Designing a minibinder against a DALR anticodon binding domain

The target is a DALR anticodon binding domain-containing protein from Actinomadura.

Target sequence: MLVITVDPARVVTGVINEGTAFGRADVPHMDWDDRPRTWRNPGFVVRYAYARAAWTERWAGEMGVPAGEPHIEAEAERCFAERLADLPGRAAQAEREQDPRPFAFCLERLAAAYHDVHEHCPALPKGDEKPGAAHASRVTLARAARVALGNGLTMVGETPRERI

Starting binder sequence: MKSVEEELREAVEFLKEVEKILKEEEFESPDLEESLEEIRYYLNKKNLKKLKKVIYKFKKKIEDFPSILKEKLKEIN

Predicted structure:
């Protein structure tokens, strides 16, 4: 029996190439609470992940760190790519069942995975570091996160915001 | 000219006020908490030179932090 695995780098570039079309389905709106603005609030965790990805792209541009070819090296990065790959099927399920919760849960897991990438695989050079291929790859991951989380937030009835 | 003791006391008050605002607004930010942990670390070490540097860095971070709480946090001067 063959085990078929998804190429993580191709998943990432696929999200970016599809843009606003990625993961699209007619998902019912979710009613996540606005408050509190804490990690116990799953809506806040998702909103924060979108904002964080968007900040990373903007700050990378200001620092002269370009987006580059994704190189998926760390376990956190592979987990993130897997959560990206999960979204289209969960969106289709939510549409089919007229229940946003399977998709919303998938967004929560994606957000948590992106938070792990941000913490363990930073895209922005620290201290005296010079920008390199790893940083450029991680800017591309931030872009994929912004696209996927933005689409997800929009589909569940929210406006993605950089200012939280 | 401020003494070392006065500067440490001012840092304690600064930290308390930031924590108060975040608690009152029920706002959890890993990015701000990272900076606060750094401040707590050098405050506990009583390393005034490093403490002033990290507080300065935190204040600059607040200027760039895209948050609805930005204005409240900037008022702590």

All structures and binding effects described here are computed, not measured.

Trial 1 applies Lys50Met/Ser67Glu/Ile68Val to the starting binder. Lys50, in helix 3, has no steady target contact. In helix 4, Ser67 grazes the target's Arg163 and Ile164, and Ile68 packs against both and against Arg37. For binding to the target, the combination is predicted to be beneficial, and it is carried forward. None of the new residues holds a steady contact, but the binder's Asp31 now packs on target Tyr48, and its Phe65 on Tyr48 and Ile164. The binder may be settling differently, though no single substitution can be credited.

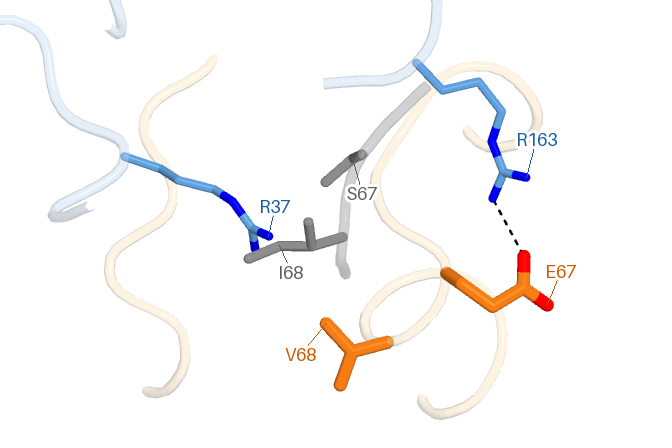
Ile68Val and Ser67Glu near target Arg37 and Arg163, with the old binder laid onto the new pose, old side chains gray, new ones orange and target residues blue. Each close-up shows one of several predicted models, with close polar atoms joined by dashes; only those that persist from model to model count as bonds in the text.

Trial 2 makes Lys53Phe at a helix 3 position with no steady target contact. In the model, this appears to have essentially no effect on binding, and it is not kept. Phe53 finds no partner either, which probably explains the indifference, although the binder's Phe65 loses its packing on target Tyr48.

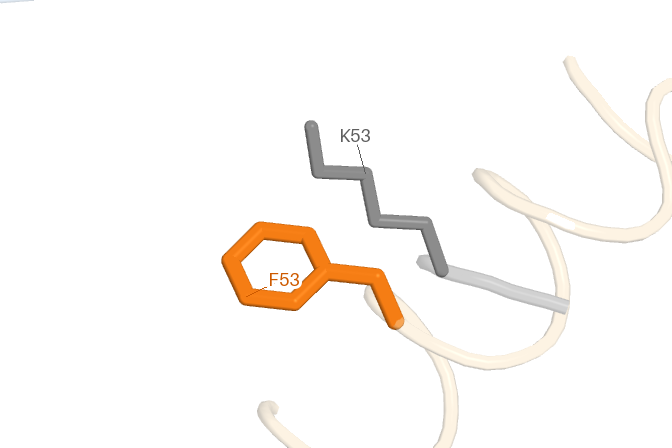
Lys53Phe, with no target residue close enough to draw.

Trial 3 makes Phe65Thr in helix 3, where the phenylalanine packs on the target's Tyr48, Trp55 and Ile164. Predicted binding after this substitution is far weaker. No reliable bound arrangement emerges. A small, polar threonine probably cannot cover the aromatic and aliphatic surface that the ring did.

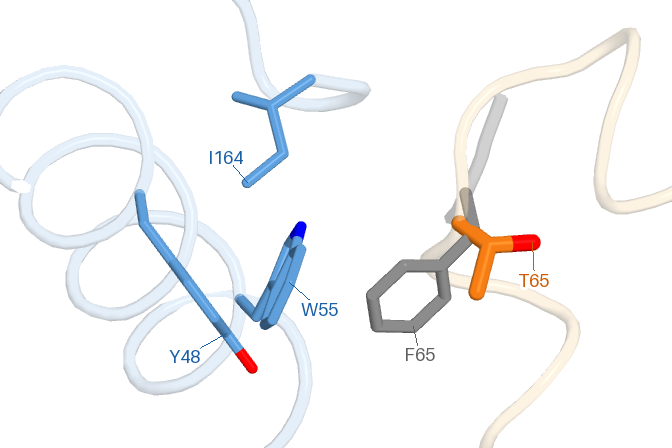
Phe65Thr beside target Tyr48, Trp55 and Ile164.

Trial 4 makes Glu28Val/Ser29His in the loop before helix 2. Glu28 pairs backbone to backbone with target Arg37, packs on Thr38 and hydrogen-bonds to the backbone of Trp39. Ser29 packs on and hydrogen-bonds to target Tyr48. In terms of modelled binding, the pair makes the binder far inferior to the best design so far. Its placement becomes uncertain. Valine has no side-chain hydrogen bonding, and histidine may be too bulky for the serine's place; either could be responsible.

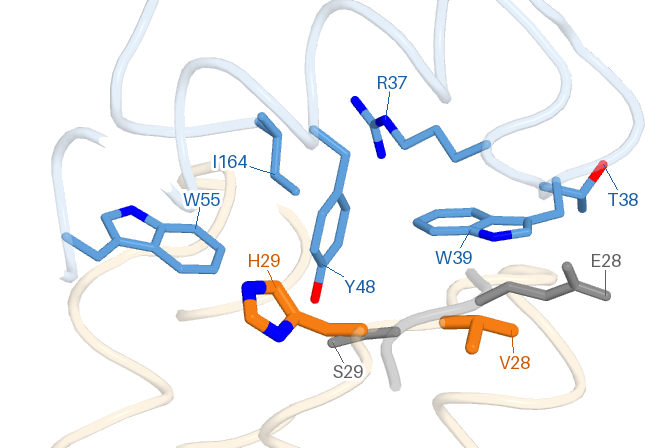
Glu28Val/Ser29His laid onto the earlier pose, near target Arg37, Thr38, Trp39 and Tyr48.

Trial 5 makes Asp31Thr in helix 2. The aspartate packs on and hydrogen-bonds to target Tyr48 and forms a salt bridge with Arg52. With this substitution, predicted affinity for the target decreases sharply. The model cannot dock the variant with confidence. Threonine is polar but neutral, so losing the charge that pairs with Arg52 is a likely cause.

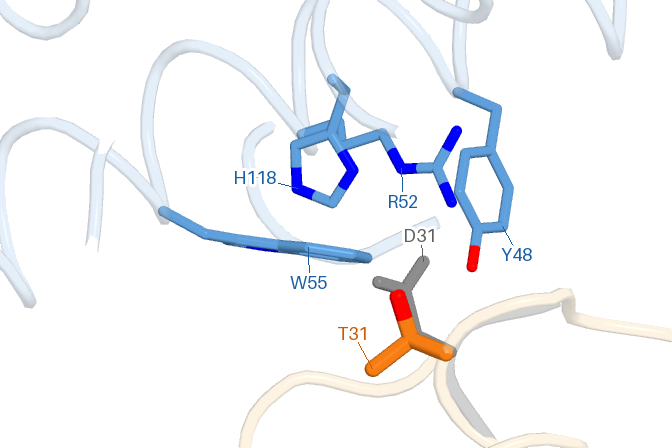
Asp31Thr laid onto the earlier pose, near target Tyr48, Arg52 and His118.

Trial 6 makes Glu28Leu/Pro30Tyr/Glu63Trp. Glu28 lies along target residues Arg37 to Trp39, Pro30 in helix 2 packs on Trp39 and Tyr48, and Glu63 in helix 3 only brushes Arg163. For binding to the target, the set is predicted to be very harmful. No dependable complex results. Lost hydrogen bonding at position 28 or crowding by the new rings could contribute, but the effects cannot be separated.

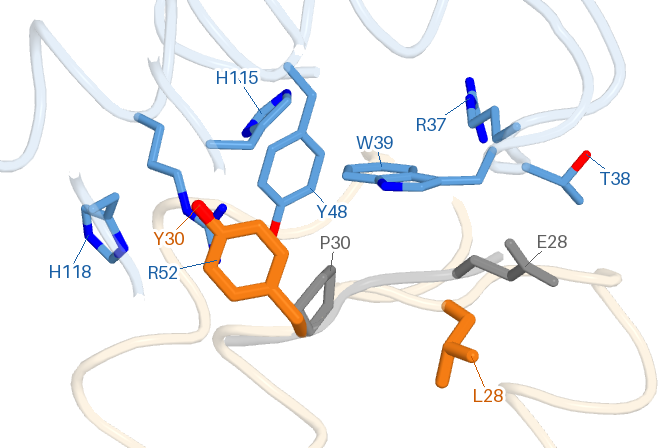
Pro30Tyr and Glu28Leu laid onto the earlier pose, near target Arg37, Thr38, Trp39 and Tyr48.

Trial 7 makes Pro30Leu alone, replacing the ring that rests against target Trp39 and Tyr48. This appears to impair modelled binding severely. The binder is left without a clear position. Leucine is hydrophobic too, so the site probably needs something particular to proline, such as its compact shape or its restraint of the backbone at the start of a helix.

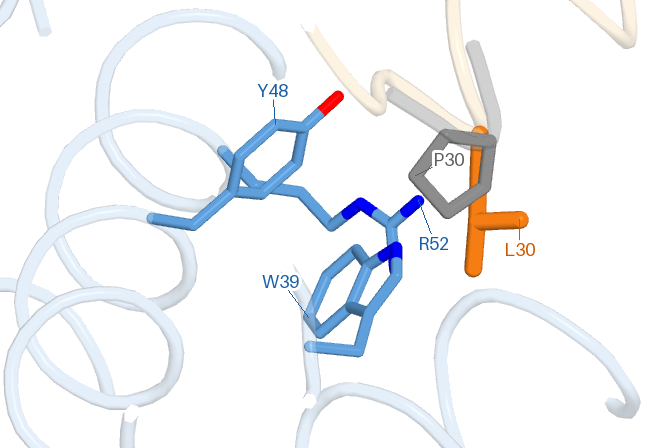
Pro30Leu beside target Trp39, Tyr48 and Arg52.

Trial 8 makes Pro30Ile at the same contact with target Trp39 and Tyr48. Computed binding after this substitution is much weaker. Again the complex is poorly defined. Moving the side-chain branch closer to the backbone does not help, which supports the idea that hydrophobicity alone is insufficient here.

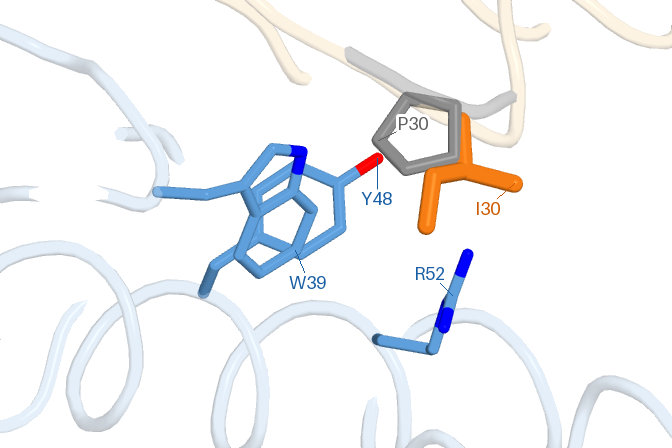
Pro30Ile beside target Trp39, Tyr48 and Arg52.

Trial 9 makes Glu28Gln/Glu34Ile. Glu28 hydrogen-bonds to the target loop at Arg37 and Trp39, while Glu34 in helix 2 has no steady target contact. In terms of predicted binding, the binder falls well below the best design so far. No trustworthy pose is found. Glutamine keeps glutamate's shape but not its charge, which may make it a poorer hydrogen-bond acceptor, though the isoleucine could equally be the cause.

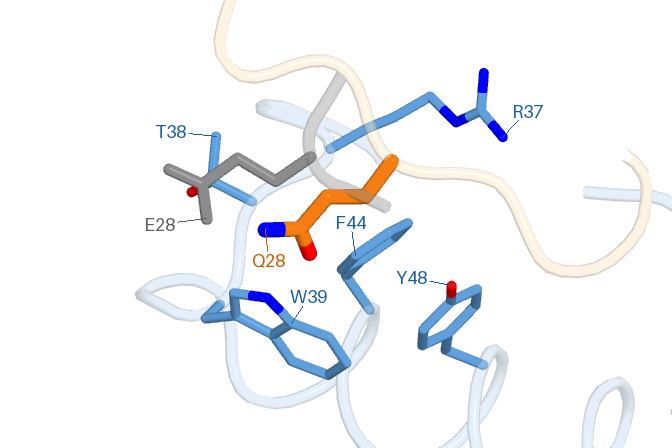
Glu28Gln near target Arg37, Thr38 and Trp39.

Trial 10 makes Asp31Pro, replacing the partner of target Tyr48 and Arg52. With this substitution, affinity is expected to drop steeply. The model offers no convincing complex. Like threonine, proline lacks the negative charge, a plausible common explanation, and it also cannot donate a backbone hydrogen bond.

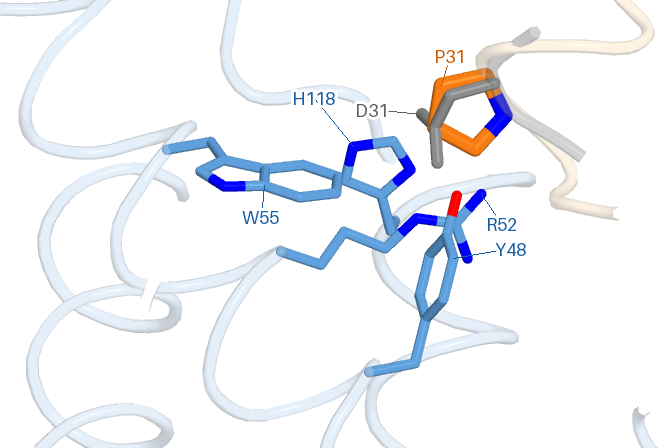
Asp31Pro laid onto the earlier pose, near target Tyr48, Arg52 and His118.

Trial 11 makes Ser29Met/Pro30Val. Both old residues pack on target Tyr48, with the serine also hydrogen-bonding to it and the proline touching Trp39. For binding to the target, the pair is computed to be highly detrimental. The binding mode is unresolved. Given the other results at position 30, losing proline may be enough, so the cost of removing the serine hydroxyl remains unknown.

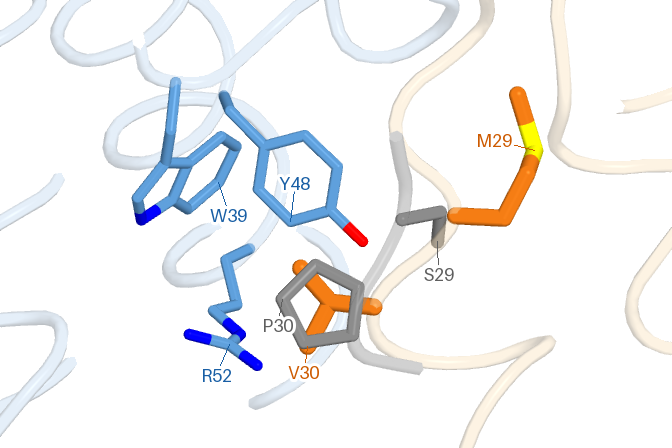
Pro30Val and Ser29Met laid onto the earlier pose, near target Trp39, Tyr48 and Arg52.

Trial 12 makes Glu63Tyr/Phe65Leu. Glu63 lightly touches target Arg163, and Phe65 sits against Tyr48, Trp55 and Ile164. The pair appears to impair predicted binding greatly. The variant cannot be placed reliably. Leucine, like threonine, lacks the broad aromatic face that seems to suit this patch, but Tyr63 may share the blame.

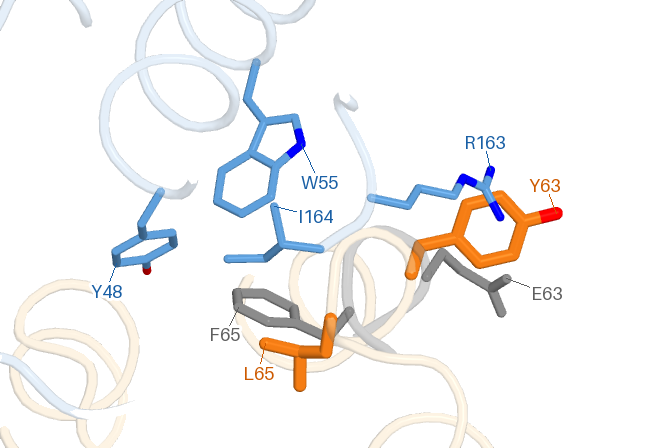
Phe65Leu and Glu63Tyr near target Tyr48, Trp55, Arg163 and Ile164.

Trial 13 makes Pro66Gly in the loop between helices 3 and 4, where the proline now packs on target Arg37 and Ile164. Predicted binding after this substitution is stronger, and the variant becomes the best design so far. Gly66 only skims Ile164, while the binder's Asp31 gains a backbone hydrogen bond to target Tyr48. Glycine allows backbone angles that proline forbids, so the turn may relax and let other residues seat better.

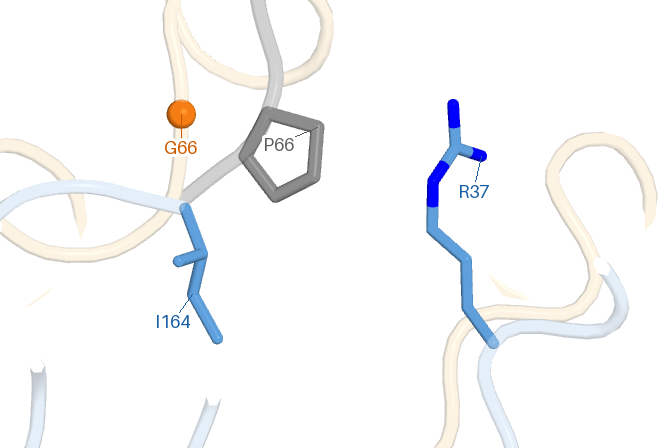
Pro66Gly beside target Arg37 and Ile164.

Trial 14 makes Lys53Phe/Tyr56Lys at helix 3 positions that have no steady target contact. In terms of modelled binding, the pair makes the binder superior to the best design so far, and both substitutions are kept. Neither new residue engages the target, and the binder's Asp64 moves near the like-charged target Glu62, so the contacts do not explain the gain. Lys53Phe was neutral alone in an earlier design, which points tentatively to Tyr56Lys or the combination.

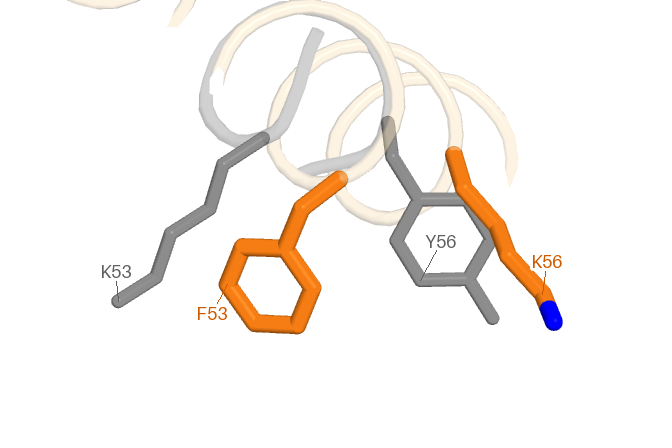
Lys53Phe/Tyr56Lys, with no target residue close enough to draw.

Trial 15 makes Asp64Gly/Leu69Val. Asp64, in helix 3, hydrogen-bonds through its backbone to target Arg58 and lies near Glu62; Leu69, in helix 4, has no steady target contact. With these substitutions, predicted affinity decreases greatly. Gly64 makes a backbone hydrogen bond to target Trp55 instead, and Val69 grazes Arg37. The binder's Glu25 loses its salt bridge with Arg37, and Lys60 and Lys61 lose their packing on target Trp59 and Trp55. Binder Glu26 gains backbone pairing with Arg37, but Lys70 approaches the like-charged target Arg163. The binder seems to have shifted unfavorably.

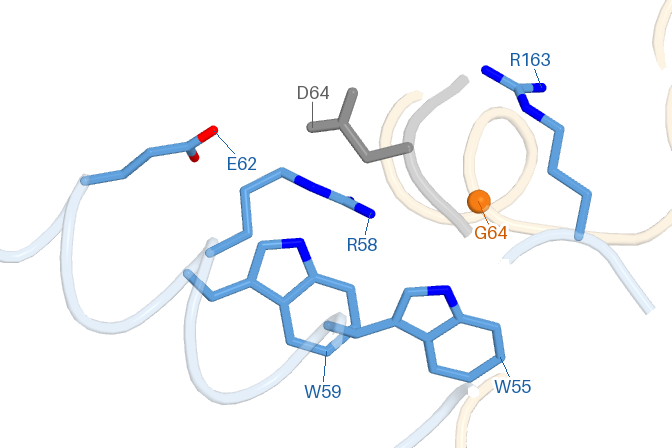
Asp64Gly among target Trp55, Arg58, Trp59, Glu62 and Arg163.

Trial 16 makes Asp64Gly alone, again at the residue next to target Arg58 and Glu62. For binding to the target, it is predicted to be very harmful. Gly64 makes only glancing contact with target Trp55, Arg58, Glu162 and Arg163, and the binder's Val68 loses its backbone pairing with Ile164. This substitution thus suffices for a large loss. Glycine may loosen the end of helix 3, outweighing any relief of charge repulsion.

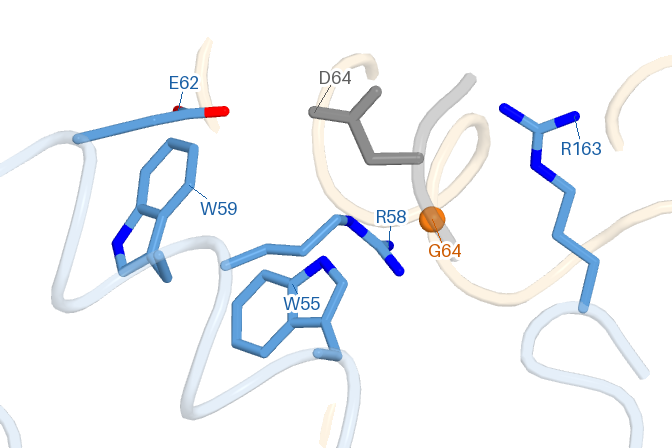
Asp64Gly alone, near target Trp55, Arg58, Glu62 and Arg163.

The best design overall comes from trial 14 and carries Lys50Met/Lys53Phe/Tyr56Lys/Pro66Gly/Ser67Glu/Ile68Val. It is predicted to bind far better than the starting binder, with a confidently modelled interface.

Final binder sequence: MKSVEEELREAVEFLKEVEKILKEEEFESPDLEESLEEIRYYLNKKNLKMLKFVIKKFKKKIEDFGEVLKEKLKEIN

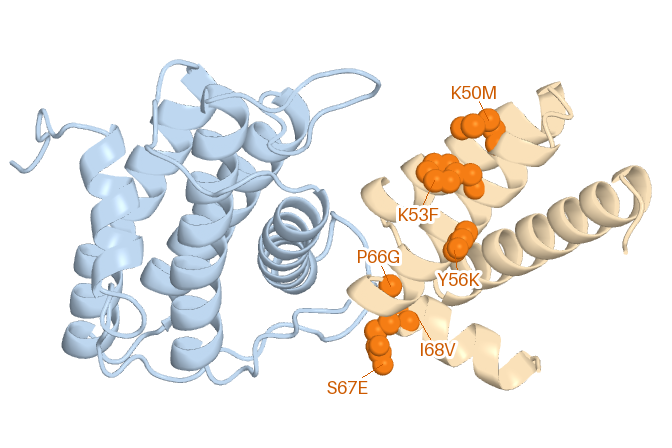
The final complex, with the target pale blue, the binder pale orange and side chains that differ from the start as orange spheres.

The predictions favor a binder that grips target Tyr48 and its neighbors with two segments. In the first, Phe27 packs on target Arg37, Phe44 and Ile164, and Glu28 and Ser29 hydrogen-bond to the Arg37 to Trp39 loop and Tyr48, respectively, although none of these was changed alone. Position 30 favors proline against Trp39 and Tyr48, and position 31 an acidic side chain that reaches Tyr48, Arg52 and His118. Nearby, Glu25 forms salt bridges with target Arg35 and Arg37.

In the second segment, position 65 favors an aromatic ring against target Tyr48, Ala51, Trp55 and Ile164, with aspartate before it and a flexible glycine after. The backbones of Phe65 and Val68 pair with Ile164, while Lys60 and Lys61 lie on target Trp59 and Trp55. The predictions argue against hydrophobic replacements across positions 28 to 30, neutralizing Asp31, shrinking Phe65 or putting glycine at 64. The modelled gains come instead from changes at the edge of this interface or away from it.